A nanobody against a Bacteroidota 5-formyltetrahydrofolate cyclo-ligase

The target is 5-formyltetrahydrofolate cyclo-ligase from Bacteroidota, with this sequence: MDKNTLRKVYLEKRRFLSQSEYERRNHLLYHRLIEFQQIHQFHCIHTFIPIKENKEPDTFPFIQYLWSNESNVEVITAISDLNSPILNHVQITEGTTFLENKWGIPEPQNSAPYPINKIDCVLVPMVVGSKTGHRIGYGKGYYDRFLQSCKDTTQFVGVTLGPLLEGDAFAGEFDIPMHSMITPFEVVEIK

The starting binder is a nanobody of 120 residues: QVQLQESGGGLVQAGGSLRLSCAASGSVSSSDDWGWYRQAPGKQRELVAAIFEGDRTSYANSVKGRFTISRDNAANTVYLQMNSLKPEDTAVYYCNVEVRSGFYKLRAYWGQGTQVTVSS

Backbone model:
């Protein structure tokens, strides 16, 4: 089964999670993310902002934990650039407001641009991941291009609500692998 | 926002044909992925056919050779031609489109479904 078909199948499996199962998995994921941060002590974390209607992992409780409990940690997210294949990156804080863009996606308002070279950790959204560190994302390689621009020490952490696949037959030559995968059920560090 | 409207469902005898249509209102591009899904009573919703950028297609094994997905980008419409229909094809058929949002996220929009009933 090719990457595009797997993406469509696993997106729908995720979207059909019941609301109660979605909430349960997000609760488990939240605790895994906190434990991961306590071990690694990152100072500048890039994260995605979830589309809850699509049952994306809910990163907001973890973001709020950081703001409340780790005042020296900076939180960064990506925003759209209308005609560029390049993501723009901005800092978000507790005072940041989010408004839906023309695609209905929440984006931070009035946020400061942020230099990529300060980012220690990227929480990478994915549709499905493997125990080998490979992922199927949303397509078009936007995250792969972003991750290539990060400094060599930046940790790439794949985040998803579903179980990891055992194999990676879908992986392409130019796909950037993750250093770790975090699900509600496990944390896998890739060697 | 995108809204989807399915049409073309109905009652048909086994061996017959139907053509489903799904028209989108709002911004959809030729790089967005479309799918037809179906849900029979008491069963989980399943992907039947998908069409991707470059008009690459994929089909469930149960419909391969009988069903054809196609699209008209100018009309923002996807079609499902269903030939050699069988009673087990009876289901509510849903279309969806996955629209890129800001180049790195996808948002799914769904139609309300159209009933297809195949009598023996």
């Amino acid at each position: 089964m090719d990457k595009n078909t797997l993406r469509k199948v696993y997106l729908e499996k995720r979207r059909f999670l019941s609301q109660s199962e979605y909430e349960r998995r997000n609760h488990l994921l939240y605790h895994r993310l906190i434990e991961f941060q306590q071990i690694h002590q990152f100072h500048c974390i890039h994260t995605f902002i979830p589309i809850k209607e699509n049952k994306e992992p809910d990163t907001f409780p973890f973001i709020q934990y950081l703001w409340s409990n780790e005042s020296n940690v900076e939180v960064i997210t990506a925003i759209s650039d209308l005609n560029s294949p390049i993501l723009n990156h901005v800092q978000i804080t507790e005072g940041t407001t989010f408004l839906e863009n023309k695609w209905g996606i929440p984006e931070p308002q009035n946020s400061a641009p942020y230099p990529i070279n300060k980012i220690d950790c990227v929480l990478v959204p994915m549709v499905v991941g493997s125990k080998t560190g490979h992922r199927i994302g949303y397509g078009k390689g936007y995250y792969d291009r972003f991750l290539q621009s990060c400094k060599d020490t930046t940790q790439f952490v794949g985040v998803t609500l579903g179980p990891l696949l055992e194999g990676d037959a879908f992986a392409g030559e130019f796909d950037i692998p993750m250093h770790s995968m975090i699900t509600p059920f496990e944390v896998v560090e890739i060697k | 926002q995108v809204q989807l409207q399915e049409s073309g469902g109905g009652l048909v005898q086994a061996g017959g044909s139907l053509r489903l249509s799904c028209a989108a209102s709002g911004s959809v591009s030729s790089s967005d992925d479309w799918g037809w899904y179906r849900q029979a009573p008491g069963k989980q919703r399943e992907l039947v056919a998908a069409i991707f950028e470059g008009d690459r297609t994929s089909y469930a094994n149960s419909v391969k050779g009988r069903f054809t997905i196609s699209r008209d980008n100018a009309a923002n419409t996807v079609y499902l031609q269903m030939n050699s229909l069988k009673p087990e094809d009876t289901a509510v058929y849903y279309c969806n489109v996955e629209v890129r949002s800001g180049f790195y996220k996808l948002r799914a929009y769904w139609g309300q479904g159209t009933q297809v009933t195949v009598s023996s």

Residues are numbered sequentially along each chain, not by an antibody scheme. Every structure and binding outcome here is computed rather than measured.

The site has two main parts. One is a helix near the target's N terminus, carrying N4, T5, K8, E12 and R15. In the starting complex, binder Y37, L47, A50 and F52 gather around target K8, binder N96 hydrogen-bonds to it, and binder E98 forms salt bridges with it and target R15. The other part is a group of loops and neighbouring residues, including target I49, I51, Y138, K140, Y142 and Y143. It is met mostly by CDR3, the third of the nanobody's binding loops.

The first variant combines two CDR3 mutations, F103W and K105H. Basically, the pair pushes predicted binding sharply upward. Binder F103 lay against target L82 and Y142. The larger tryptophan keeps Y142, spreads over target S80, P85, I86 and L87, and hydrogen-bonds to the backbone of D81. At binder position 105, histidine stays on target I51, reaches I105 and hydrogen-bonds to E56, while the lysine's bond to the target I49 backbone passes to binder Y104. The broader ring plausibly fills its space better, but either mutation could be responsible. Both are carried forward as the running best.

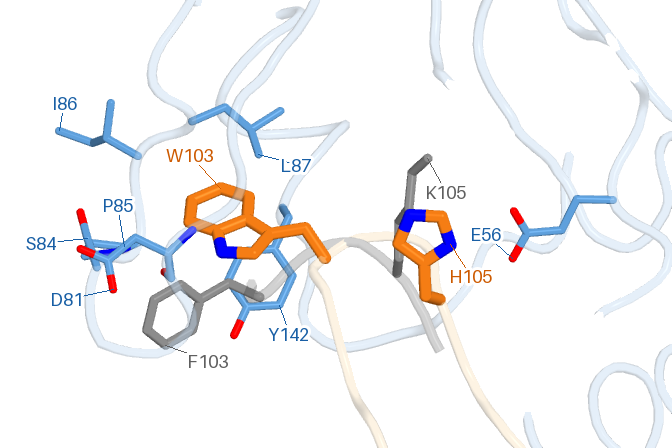
F103W and K105H, with old side chains in gray, new ones in orange, and target residues including E56, D81, L87 and Y142 in blue. Here and below, any dashes link polar atoms that lie close in one sampled model; the text goes by what most predictions agree on, which may be fewer bonds.

Next comes F52Y, in CDR2. Its predicted binding outlook is likely negative. Binder F52 rests on target N4, and the tyrosine keeps that contact while adding hydrogen bonds to T5. Elsewhere, binder R45 loses touch with target F16. The new bonds may not repay the cost of taking a hydroxyl out of water, though the contacts give no clear explanation. F52 stays.

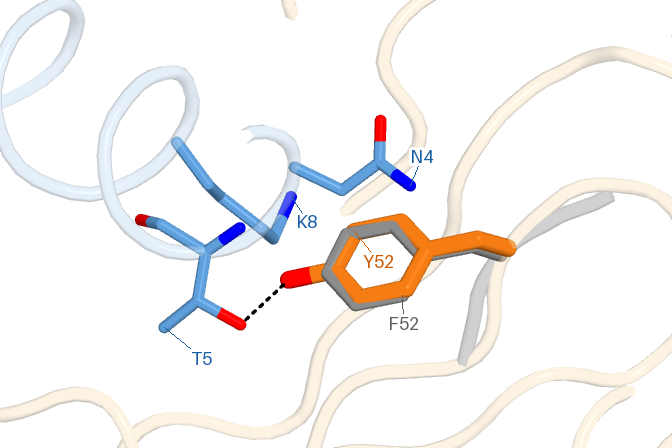
F52Y beside target N4, T5 and K8.

If the binder is given E98A and R100F together in CDR3, it is expected to bind the target far worse. Binder E98 paired with target K8 and R15, while R100 lay against target L82, K140 and Y142 and hydrogen-bonded to the Y138 backbone. The variant cannot be placed reliably on the target, so there are no new contacts to read. Alanine cannot form salt bridges, which is a plausible cost, but the two effects are not separated here. Neither mutation is kept.

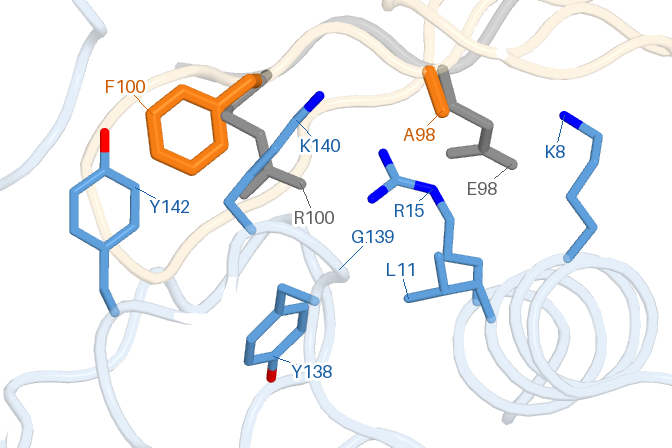
E98A and R100F, with target K8, R15, Y138 and K140.

The binder with E98Y is predicted to bind less avidly than the running best. Tyrosine finds a contact with target L11 but gives up the salt bridges to K8 and R15, and the backbone of binder L106 loses its hydrogen bond to R15. A neutral ring seems a poor exchange for a carboxylate between two positive side chains. E98 remains.

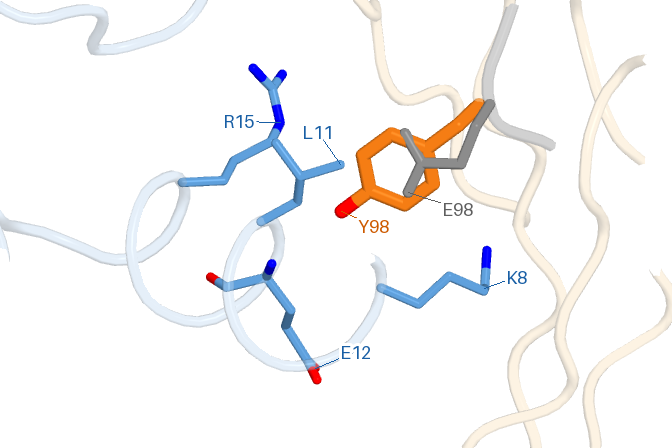
E98Y among target K8, L11, E12 and R15.

Another CDR3 variant pairs Y104R with A108D. Basically, it leaves predicted binding about where it was. Binder Y104 sat against target F48, P125, Y138 and Y143. Arginine trades these for contact with I51 and a salt bridge to E56, keeping the hydrogen bond to the I49 backbone. Binder A108 touched target R15, and aspartate adds a salt bridge there. However, binder H105 loses its bond to target E56, and binder R45 and R100 come near the like charges of target R15 and K140, respectively. Gains and losses may cancel, and the running best is unchanged.

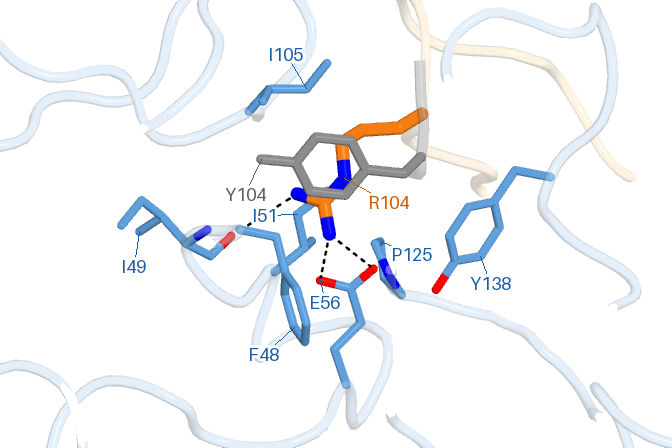
Y104R, with target F48, I49, I51, E56 and Y138.

For A50L, in CDR2, the computed binding outlook is strongly negative. Binder A50 sits against target K8. Leucine also touches K8 and extends to T5, but binder L47 loses its own contact with the lysine. The likely reading is that the space around K8 is already full, so a bigger side chain displaces a neighbour. Alanine is retained.

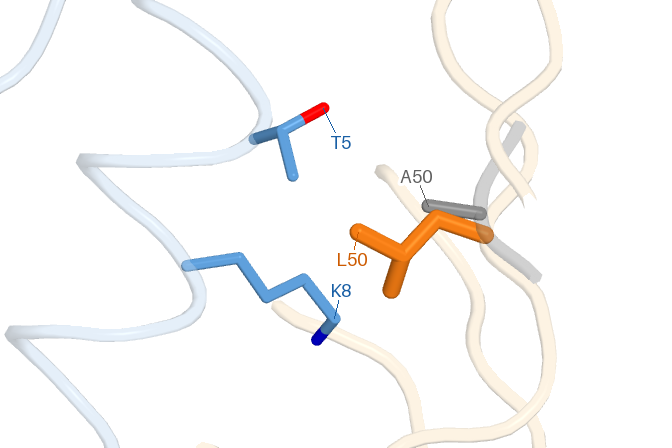
A50L next to target T5 and K8.

If the binder is given R100Y, it is predicted to bind much worse. Tyrosine preserves the hydrogen bond to the target Y138 backbone and the contact with K140, and it leans on Y138 as well. It no longer reaches target L82 or Y142. Arginine's length and flexibility may suit this stretch better than a rigid ring, even with a target lysine nearby. R100 stays.

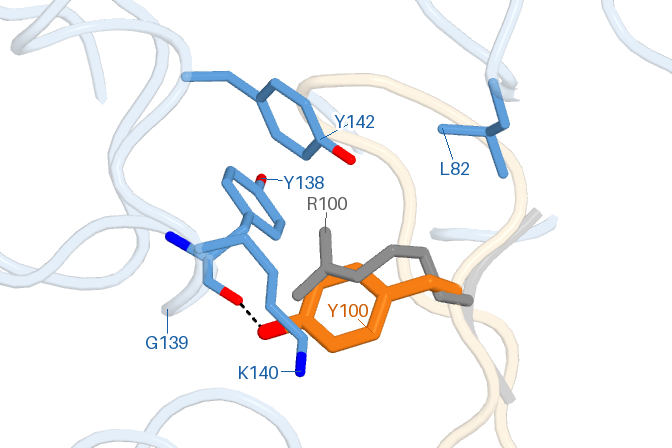
R100Y, with target L82, Y138, K140 and Y142.

The binder with G35P in CDR1 and F52Y in CDR2 is expected to bind far less avidly than the running best. Binder G35 only grazed target K8, and proline makes no lasting contact, while position 52 still rests on target N4. Binder Y37, A50 and N96 all lose their hold on target K8, which gains a salt bridge with binder D33. Since F52Y alone was less damaging, proline probably adds harm, perhaps by straining the backbone beneath this cluster. Both mutations are dropped.

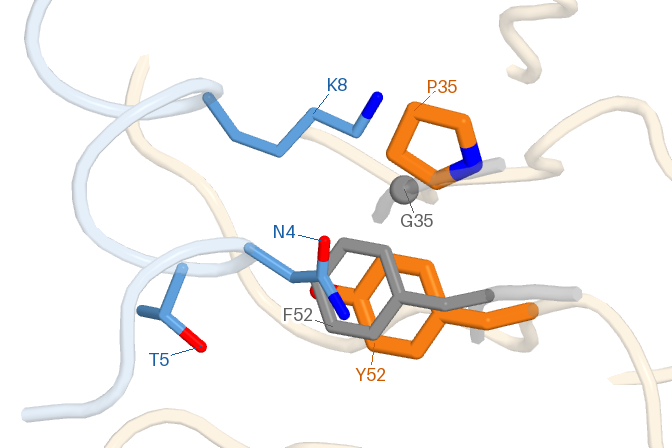
G35P and F52Y near target N4, T5 and K8.

Basically, F52N pushes modelled binding steeply downward. Where phenylalanine lay against target N4, the small polar asparagine hardly reaches it, and binder Y37 loses contact with target E12. Taken with F52Y, this suggests that the position prefers a plain hydrophobic ring, so F52 is kept.

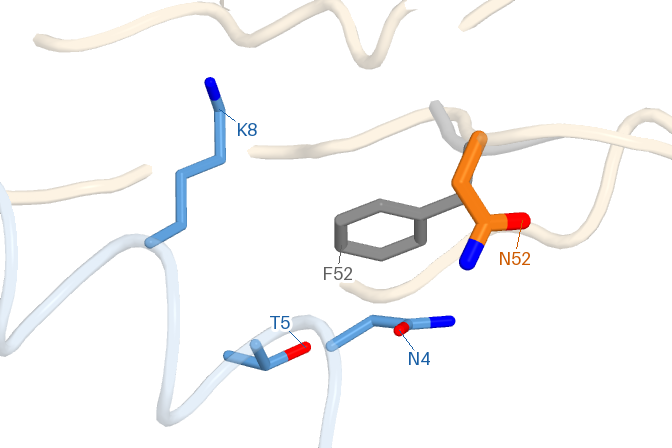
F52N, with target N4, T5 and K8.

N96W, at the base of CDR3, has a predicted binding outlook that is strongly negative. Binder N96 hydrogen-bonded to target K8, whereas tryptophan simply presses against it. Binder Y37, L47 and A50 come away from the lysine, and although binder F52 now touches it and D33 forms a salt bridge, these do not appear to compensate. As with A50L, added bulk seems to disturb a close fit. N96 remains.

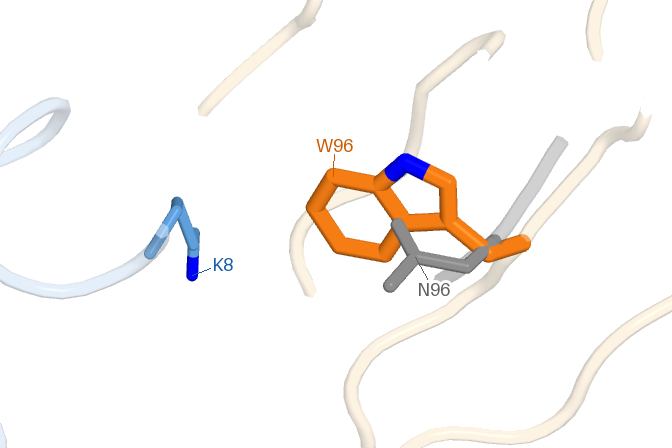
N96W beside target K8.

If the binder is given Y104R alone, it is predicted to bind the target better. Arginine gives up the tyrosine's contacts with target F48, P125 and Y143, but keeps Y138 and the hydrogen bond to the I49 backbone. It adds contact with target I51 and a salt bridge to E56. Its long stem can lie along nonpolar groups while its charged tip meets the acid, which probably explains the gain. Binder S101 and H105 also form hydrogen bonds to the backbone of the target's W103, as H105 releases target E56.

Y104R joins F103W and K105H in the running best. The earlier pairing of Y104R with A108D came from the same parent and brought no gain, so A108D appears to have cancelled the benefit despite its own salt bridge.

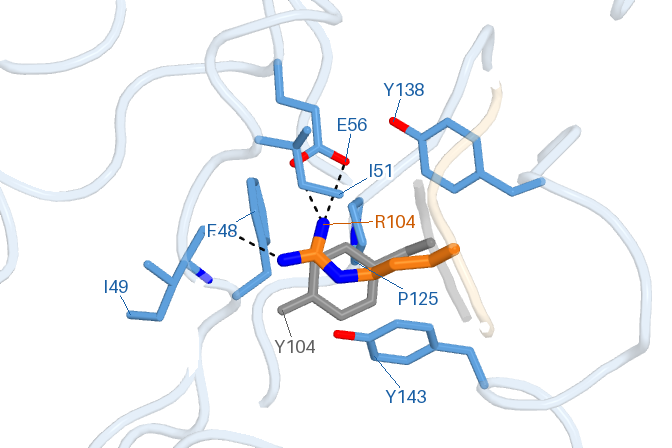
Y104R among target I49, I51, E56, Y138 and Y143.

On this new background, the binder with E98Y is expected to bind far less avidly than the running best. Tyrosine again touches target L11, and this time it hydrogen-bonds to E12. The salt bridges to target K8 and R15 are again gone. A loss on both backgrounds strengthens the inference that negative charge matters here, and glutamate is retained.

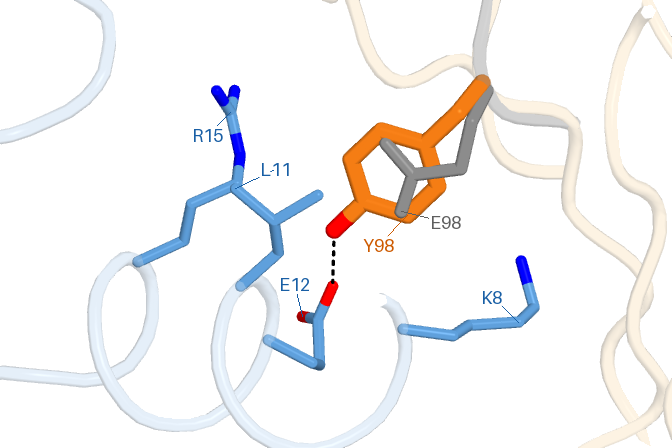
E98Y, with target K8, L11, E12 and R15.

The next variant carries S101G and L106V, both in CDR3. Basically, they push computed binding far downward. Binder S101 touched target W103 and hydrogen-bonded to its backbone, while glycine only skims it. Binder L106 rested on target L11 and used its backbone to bond with R15 and N54, while valine leaves only faint contacts. A new hydrogen bond from binder H105 to target N54 does not rescue the variant. Glycine may loosen the loop and the shorter, branched valine may shift it, but their shares are unknown. Neither is kept.

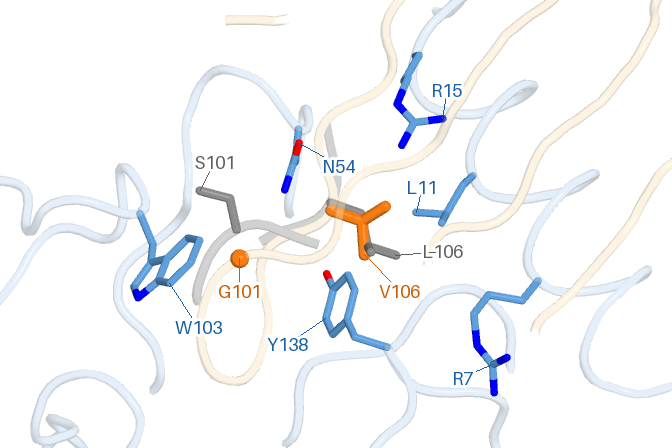
S101G and L106V, with target L11, R15, N54 and W103.

For G102F with R104I, also in CDR3, the modelled binding outlook is strongly negative. Binder G102 only brushed target W103 and I105, while R104 engaged target I49, I51, E56 and Y138. No dependable bound structure emerges for the variant. Isoleucine cannot form the salt bridge, and phenylalanine may hinder a turn that glycine allows, but both ideas rest on general chemistry. The running best stands.

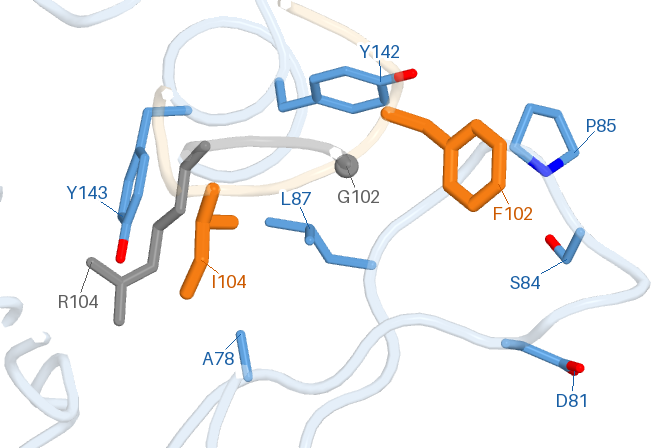
G102F and R104I, with target A78, D81, L87, Y142 and Y143.

If the binder is given A50S and E98D, it is predicted to bind worse. Serine scarcely touches target K8, where alanine sat firmly. Aspartate keeps the glutamate's salt bridges to target K8 and R15. Further along CDR3, binder S101 loses its bond to the target W103 backbone, and binder H105 leaves target G104 and bonds to N54. The shorter acid may tug the loop, or the polar serine may fit poorly beside the lysine's stem. Neither mutation is adopted.

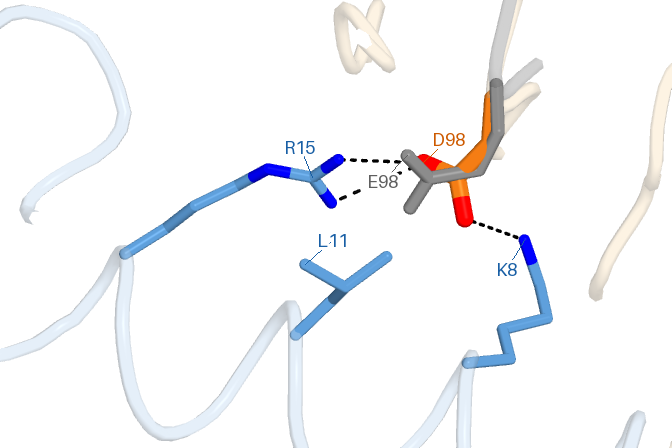
E98D beside target K8, L11 and R15.

The binder with R104A is expected to bind far less avidly than the running best. Alanine loses the salt bridge to target E56, the bond to the I49 backbone and the close contact with I51 and Y138. Binder H105 turns back to target E56 and away from target W103 and G104, and binder R107 loses its salt bridge to target E53. The arginine therefore seems both to grip the target and to position its neighbours. R104 stays.

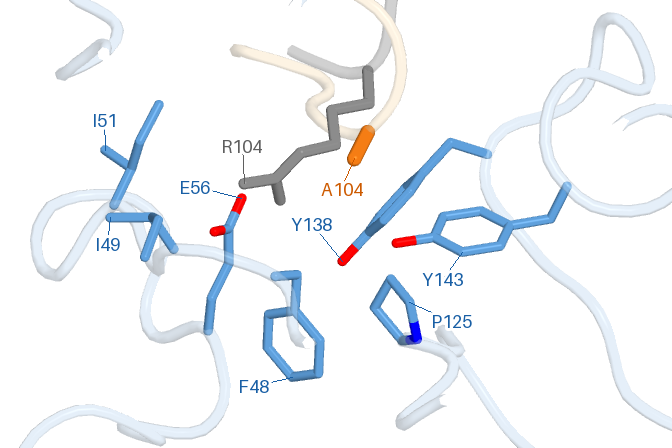
R104A, with target I49, I51, E56, Y138 and Y143.

The best design overall carries F103W, K105H and Y104R. It is predicted to bind far better than the starting nanobody, and its interface is modelled with confidence.

Its sequence is: QVQLQESGGGLVQAGGSLRLSCAASGSVSSSDDWGWYRQAPGKQRELVAAIFEGDRTSYANSVKGRFTISRDNAANTVYLQMNSLKPEDTAVYYCNVEVRSGWRHLRAYWGQGTQVTVSS

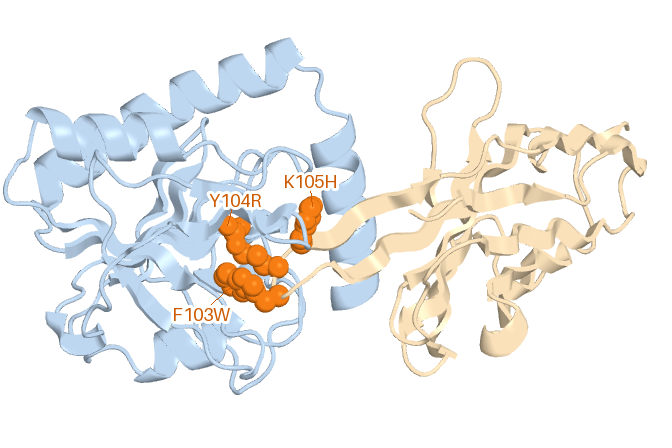
The whole final complex, with the target in pale blue, the binder in pale orange, and the side chains changed by F103W, Y104R and K105H as orange spheres.

At the target's helix, the predictions favor a close fit around K8: binder Y37 and L47 alongside it, a small alanine at 50, a hydrogen-bonding asparagine at 96, and glutamate at 98 to pair with target K8 and R15. A plain phenylalanine at binder position 52 suits target N4 and T5.

Among the target's loops, they favor arginine at binder position 100, reaching the target Y138 backbone, and arginine at 104, pairing with target E56. Tryptophan at binder position 103, against target L87 and Y142, and histidine at 105, against target I51 and I105, are supported as a pair. Binder S101, G102 and L106 are best left alone, though each was changed only alongside another mutation.

The predictions argue against crowding target K8, removing the charge at binder position 98, adding polarity at 52, or putting a short nonpolar residue at 104. They also caution against trusting a new hydrogen bond or salt bridge without checking which contacts are lost around it.